# Side-chain preferences of a minibinder against a toxin–antitoxin module protein

The target is a component of a toxin–antitoxin plasmid stabilization module from Micromonosporaceae, and the sequence used here may represent one domain of it. Its binding site is mostly helical, with contributions from a strand and neighboring loops, and mixes aromatic and aliphatic surface with charged side chains.

Target sequence: MGKRVARDEFLSLPEAGQAALHDLFTRYENGRERAGEVEPVKDTDLWEFRVQVGTNPFRAYFFKDGPKYVIVVVCTYKNQRKMSKTDKSTARRRMASWRAQGVD

Starting binder, 89 residues: MRERERERERERERERERNSPAGIRRRLRALRRRLRLIDLFLAAVVGSDLSPSELLRSWESYASANGISSGFMAALLIDKWAELKRAAR

Every structure and outcome described here is predicted, and none rests on a binding measurement.

In the starting complex, binder helix 2 lies along the target surface that includes Glu15, Ala19, His22 and Asp23. Helix 3 meets target Lys68, Tyr69 and the C-terminal region, and the following loop covers target Phe25 and Glu29. Helix 4 touches target Val5 to Arg7, Ile71, Val72 and Trp98. Each design is made from the best one so far, called the reference, and is compared with it.

## Helix 3 and the target's C-terminal region

The first swap in the binder, Pro52Phe, is computed to be favorable. Proline rests against target Gln101 and Val103, whereas phenylalanine reaches Trp98, Gln101 and Gly102. The larger ring plausibly covers the tryptophan well, although binder Leu56 gives up its own contact there. Binder Gly71 also gains a backbone hydrogen bond with target Val70, so the benefit may not be entirely local. This design becomes the reference.

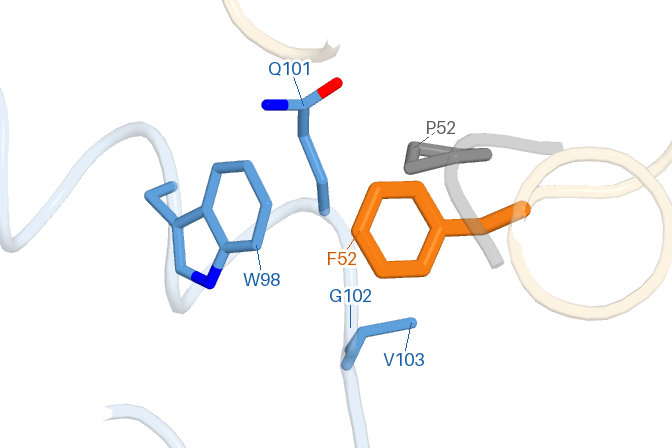
Pro52Phe beside target Trp98, Gln101, Gly102 and Val103, with the old side chain in gray, the new one in orange and target residues in blue. Throughout, dashed lines are the polar contacts of just the one model drawn; the text goes by what most predictions agree on, which may be fewer bonds.

## The connecting loop and helix 4

Together, Phe72Tyr in the loop and Ile78Arg in helix 4 are computed to be unfavorable. Tyr72 keeps the ring's contacts with target Phe25 and Glu29, adding a hydrogen bond to His22 and a backbone hydrogen bond to Glu29. Arg78 lies against target Trp98, as isoleucine does. However, binder Phe52 loses target Gln101 and Gly102, and binder Ala75 loses target Val72, which may outweigh the new bonds. The pair is not kept.

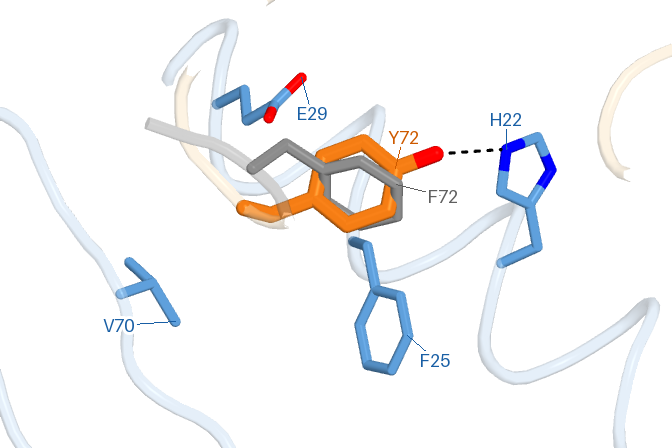
Phe72Tyr with target His22, Phe25, Glu29 and Val70.

On its own, Phe72Tyr is computed to be roughly neutral. The ring still meets target Phe25 and Glu29, and its new hydrogen bond to His22 brings no evident gain, perhaps because a hydroxyl must shed water to enter an interface. The comparison suggests that Arg78 is a cost in the preceding pair. The reference retains Phe72.

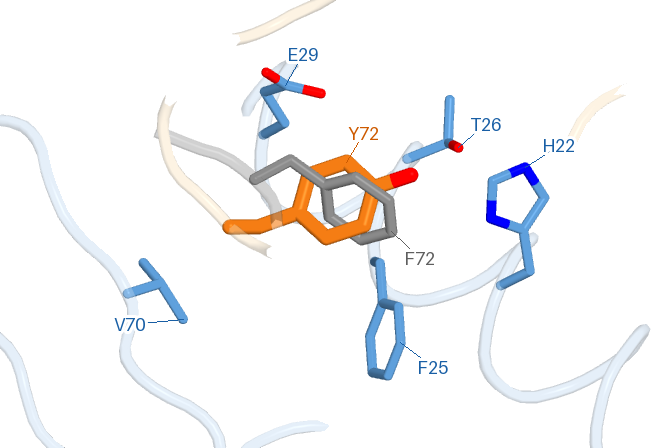
Phe72Tyr among target His22, Phe25, Thr26, Glu29 and Val70.

Combining Ala75Tyr with Ile78Arg, both in helix 4, is computed to be favorable. Where alanine touches target Ile71 and Val72, tyrosine spans Ala6, Arg7 and Val72. Arg78 preserves the contact with target Trp98 and adds a hydrogen bond to Gln101, as suits a long side chain with a polar tip. Binder Met73 now reaches target Phe10 and Phe25, and binder Asp79 bonds to the backbone of target Ala6, while the salt bridge from binder Asp39 to target Arg7 disappears. Broader packing may explain the gain, but neither swap can be credited alone. Both join Phe52 in the new reference.

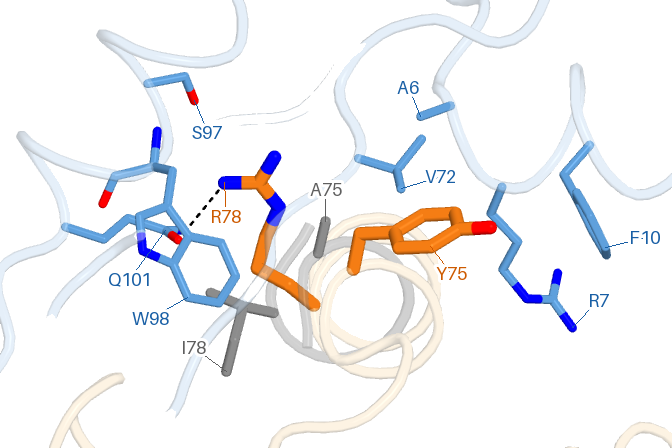
Ala75Tyr and Ile78Arg with target Ala6, Arg7, Phe10, Val72, Trp98 and Gln101.

The design carrying Arg34Ile in helix 2 and Leu76Ile in helix 4 is computed to be strongly unfavorable. Binder Arg34 has no stable partner on the target, and its replacement only grazes His22. Either side chain at position 76 contacts target Arg7. Binder Phe72 gains neighbors, but binder Ile24, Leu28 and Phe52 lose target Glu15, Gln18 and Gln101, respectively. These scattered changes suggest that the binder sits differently, and the reference stands.

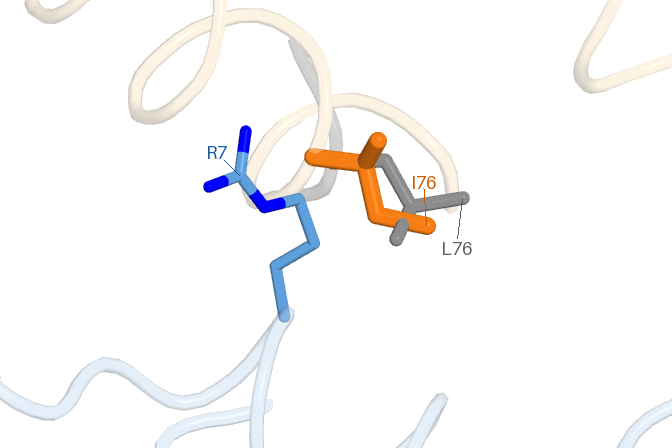
Leu76Ile next to target Arg7.

Asp79Glu, which lengthens an acidic side chain of helix 4 by one methylene, is computed to be strongly unfavorable. Aspartate fits against target Val5 and Arg7 and hydrogen-bonds to the backbone of Ala6 and Arg7. Glutamate here keeps only the Val5 contact, while binder Met73 loses target Phe10 and Phe25, and binder Tyr75 loses target Arg7. Since the charge is unchanged, side-chain geometry probably matters. Asp79 is retained.

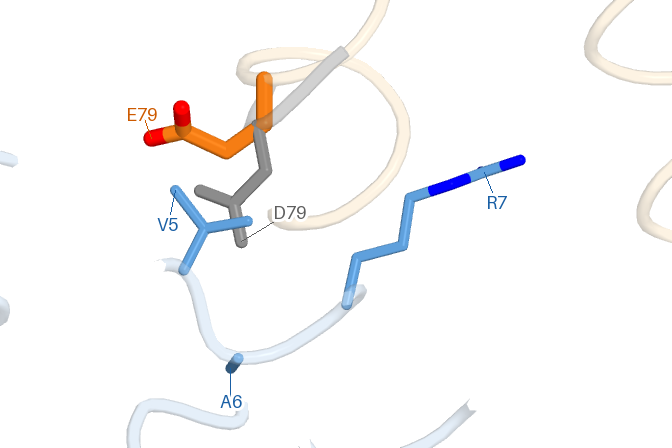
Asp79Glu beside target Val5, Ala6 and Arg7.

When made in the reference containing Tyr75 and Arg78, Phe72Tyr is computed to be strongly unfavorable. Phenylalanine contacts target His22, Phe25, Thr26 and Glu29, whereas tyrosine contacts Phe25 and Val70 and forms no hydrogen bond to the target. Given the earlier neutral result, the remodelled helix 4 may leave the loop less able to accommodate a hydroxyl. The swap is set aside.

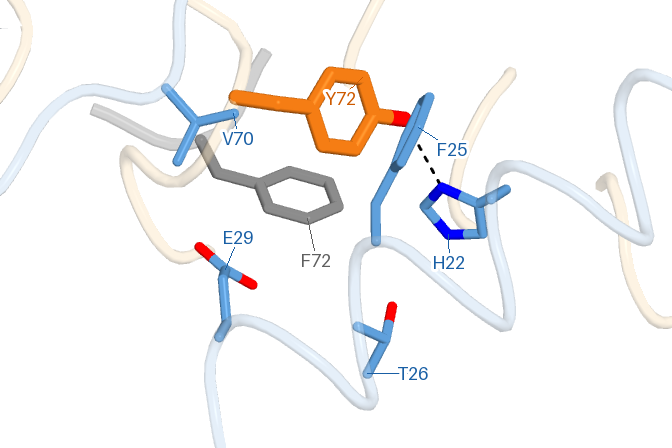
Phe72Tyr shown against target His22, Phe25, Thr26, Glu29 and Val70.

## Helix 2 and the loop

In helix 2, Ile24Arg is computed to be unfavorable by a wide margin. Isoleucine lies against target Glu15 and Ala16, but the arginine cannot be placed reliably, so its contacts offer no explanation. A compact nonpolar group may simply suit this spot better, despite the nearby acid. Ile24 stays.

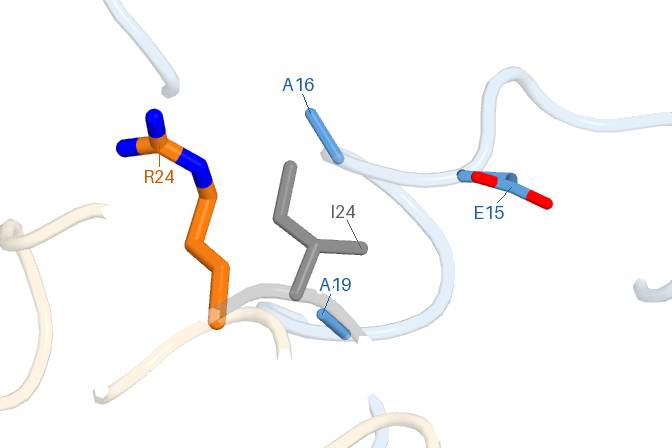
Ile24Arg near target Glu15, Ala16 and Ala19.

Pairing Leu40Glu in helix 2 with Phe72Tyr is computed to be unfavorable. Neither residue at position 40 engages the target steadily. Tyr72 forms hydrogen bonds with target His22 and, through the backbone, Glu29, but lacks phenylalanine's contact with Thr26. Binder Ile24 also loses target Glu15 and Ala16, and binder Arg18 approaches the like-charged target Arg34. Poorer seating of helix 2 may contribute, and neither swap is adopted.

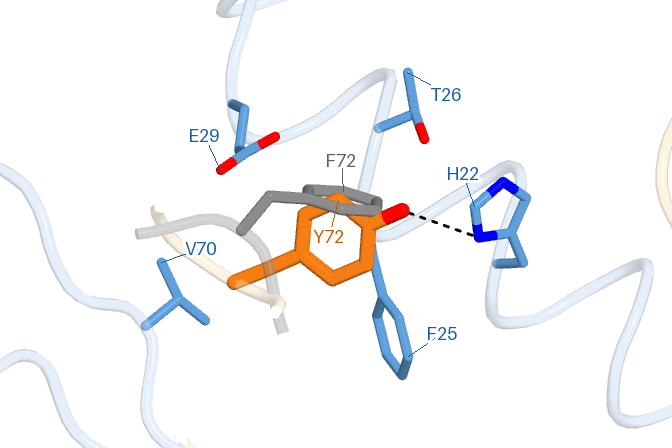
Phe72Tyr and the surrounding target His22, Phe25, Thr26, Glu29 and Val70.

## Around the target's N-terminal segment

The combination of Phe72Tyr and Asp79Glu is computed to be strongly unfavorable. Tyr72 again gains bonds to target His22 and Glu29 while losing Thr26. Glu79 keeps most of aspartate's contacts but misses the hydrogen bond to the backbone of target Arg7. Each swap is also costly alone in this reference, and the added polar contacts apparently do not compensate. The reference is unchanged.

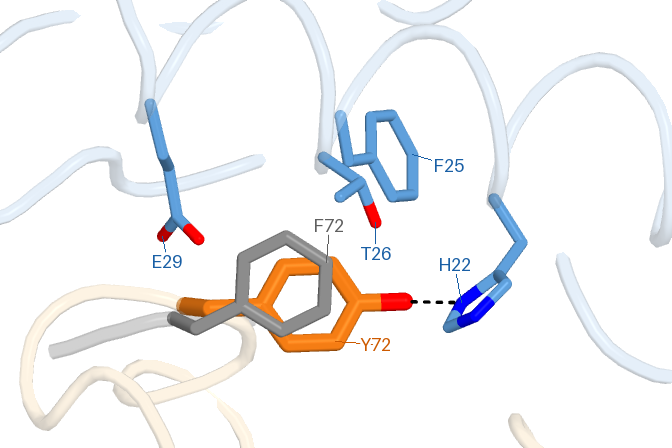
Phe72Tyr with target His22, Phe25, Thr26 and Glu29.

For Ala74Leu with Asp79Glu, both in helix 4, the effect is computed to be strongly unfavorable. Leucine extends alanine's contact with target Tyr69 to Ile71 and Trp98, but Glu79 touches only Val5 and makes neither backbone bond. Binder Tyr75 leaves target Arg7 and picks up Ile71, Arg94 and Trp98. The extra packing does not rescue the design, which is discarded, and the effect of Leu74 alone remains unknown.

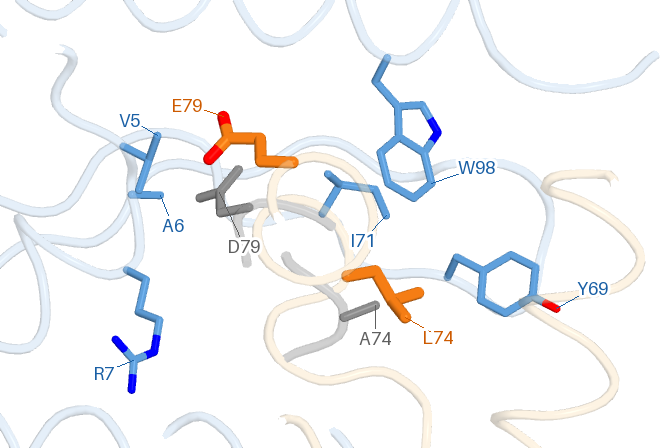
Ala74Leu and Asp79Glu with target Val5, Ala6, Arg7, Tyr69, Ile71 and Trp98.

Lys80Ala, further along helix 4, is computed to be strongly unfavorable. Lysine brings a positive charge close to target Arg7 but also packs against it, whereas alanine merely brushes Arg4. The salt bridge from binder Asp39 to target Arg7 returns, yet binder Tyr75 loses that arginine and binder Met73 loses target Phe10 and Phe25. The packing that lysine supports seems to outweigh any repulsion, and Lys80 is kept.

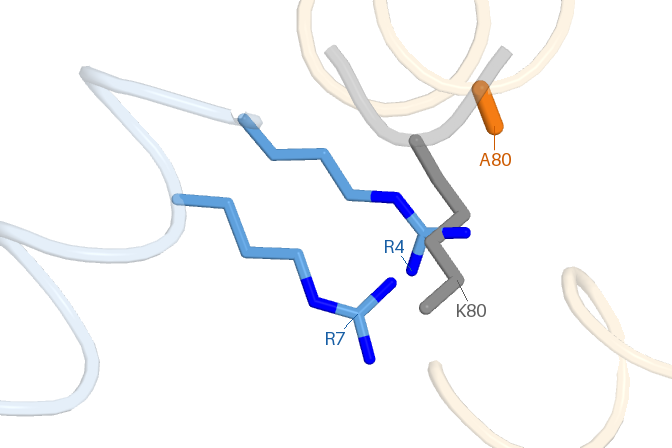
Lys80Ala beside target Arg4 and Arg7.

Ala43Arg in helix 2, introduced with Asp79Glu, is computed to be strongly unfavorable. Position 43 has no lasting target contact before or after, and Glu79 this time reproduces aspartate's contacts, including both backbone bonds. Broken hydrogen bonds therefore cannot account for every result with glutamate. Binder Phe52, Met73 and Lys80 lose target Gln101, Phe10 and Arg7, respectively, so the longer side chain may fit at the expense of packing elsewhere, although Arg43 could contribute. Neither swap is carried forward.

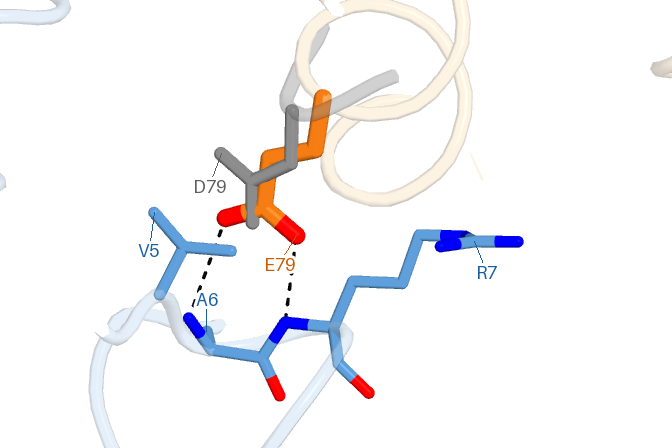
Asp79Glu alongside target Val5, Ala6 and Arg7.

## Contacts with the target's charged side chains

The helix 2 swap Arg27Ser is computed to be strongly unfavorable. Both residues touch target Ala19, but the short, neutral serine cannot replace arginine's salt bridge to Asp23. Binder Ile24 and Leu28 also lose target Glu15 and Gln18, respectively, suggesting that the bridge helps position the helix. The reference keeps its arginine.

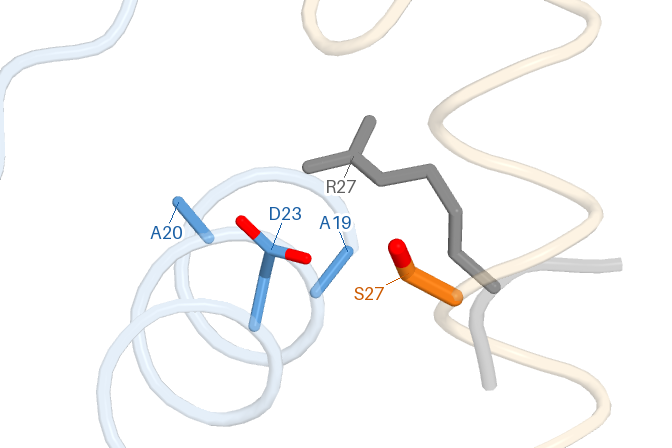
Arg27Ser with target Ala19, Ala20 and Asp23.

In the loop, Ser69Ala is computed to be unfavorable. Serine hydrogen-bonds to target Glu29, while alanine has no hydroxyl and scarcely reaches it. That missing bond is a likely cause, possibly along with the lost contact between binder Met73 and target Phe10. Ser69 remains.

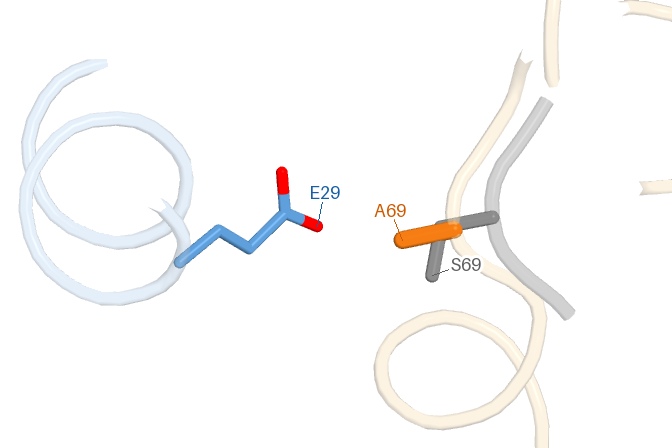
Ser69Ala next to target Glu29.

Made alone, Leu76Ile is computed to be unfavorable. Both isomers contact target Arg7, and binder Glu83 even gains a salt bridge to it. However, binder Asp79 loses its bond to the backbone of target Ala6, and binder Met73 loses target Phe10. Isoleucine branches closer to the backbone and is less suited to helices, which may disturb helix 4. The swap is not kept.

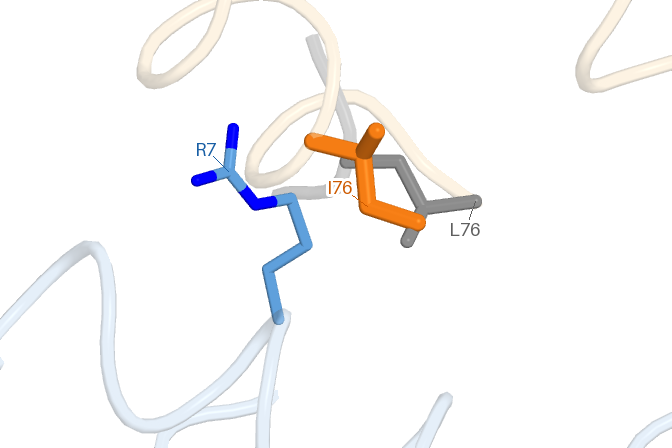
Leu76Ile shown with target Arg7.

## The interface as a whole

The best design carries Pro52Phe, Ala75Tyr and Ile78Arg. It is computed to be far more favorable than the starting binder, and its interface is predicted with confidence.

Final binder sequence: MRERERERERERERERERNSPAGIRRRLRALRRRLRLIDLFLAAVVGSDLSFSELLRSWESYASANGISSGFMAYLLRDKWAELKRAAR

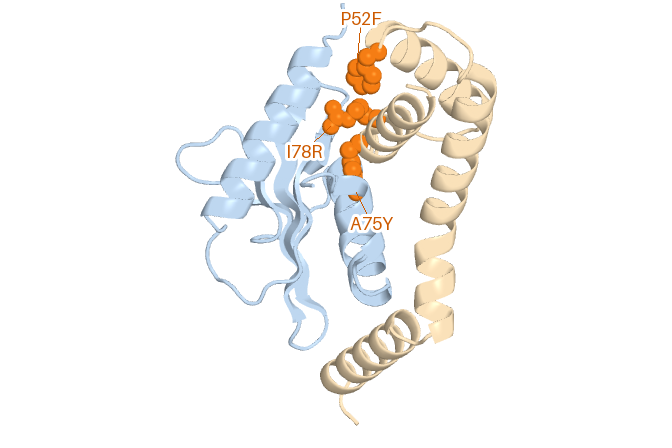
The whole final complex, with the target in pale blue, the binder in pale orange and side chains that differ from the start as orange spheres.

The predictions favor an aromatic ring at binder position 52, against target Trp98 and Gln101. They also favor Tyr75 and Arg78 as a pair, the first covering target Ala6, Arg7 and Val72 and the second engaging Trp98 and Gln101. Around target Arg7, they prefer a short acid at binder position 79 to bond with the backbone, leucine at 76 and the long lysine side chain at 80.

On the other side of the site, the preferred binder keeps nonpolar Ile24 against target Glu15 and Ala16, positive Arg27 opposite target Asp23, a hydroxyl at position 69 for target Glu29, and Phe72 over target His22 and Phe25. Contact between binder Met73 and target Phe10 and Phe25 also appears worth preserving, though that evidence is indirect.

The predictions argue against glutamate at binder position 79, isoleucine at 76, arginine at 24, the smaller replacements at 27, 69 and 80, and tyrosine at 72 once Tyr75 and Arg78 are present. On this surface, an added hydrogen bond or a removed like charge is not enough to predict a gain, and each must be weighed against the packing that changes around it.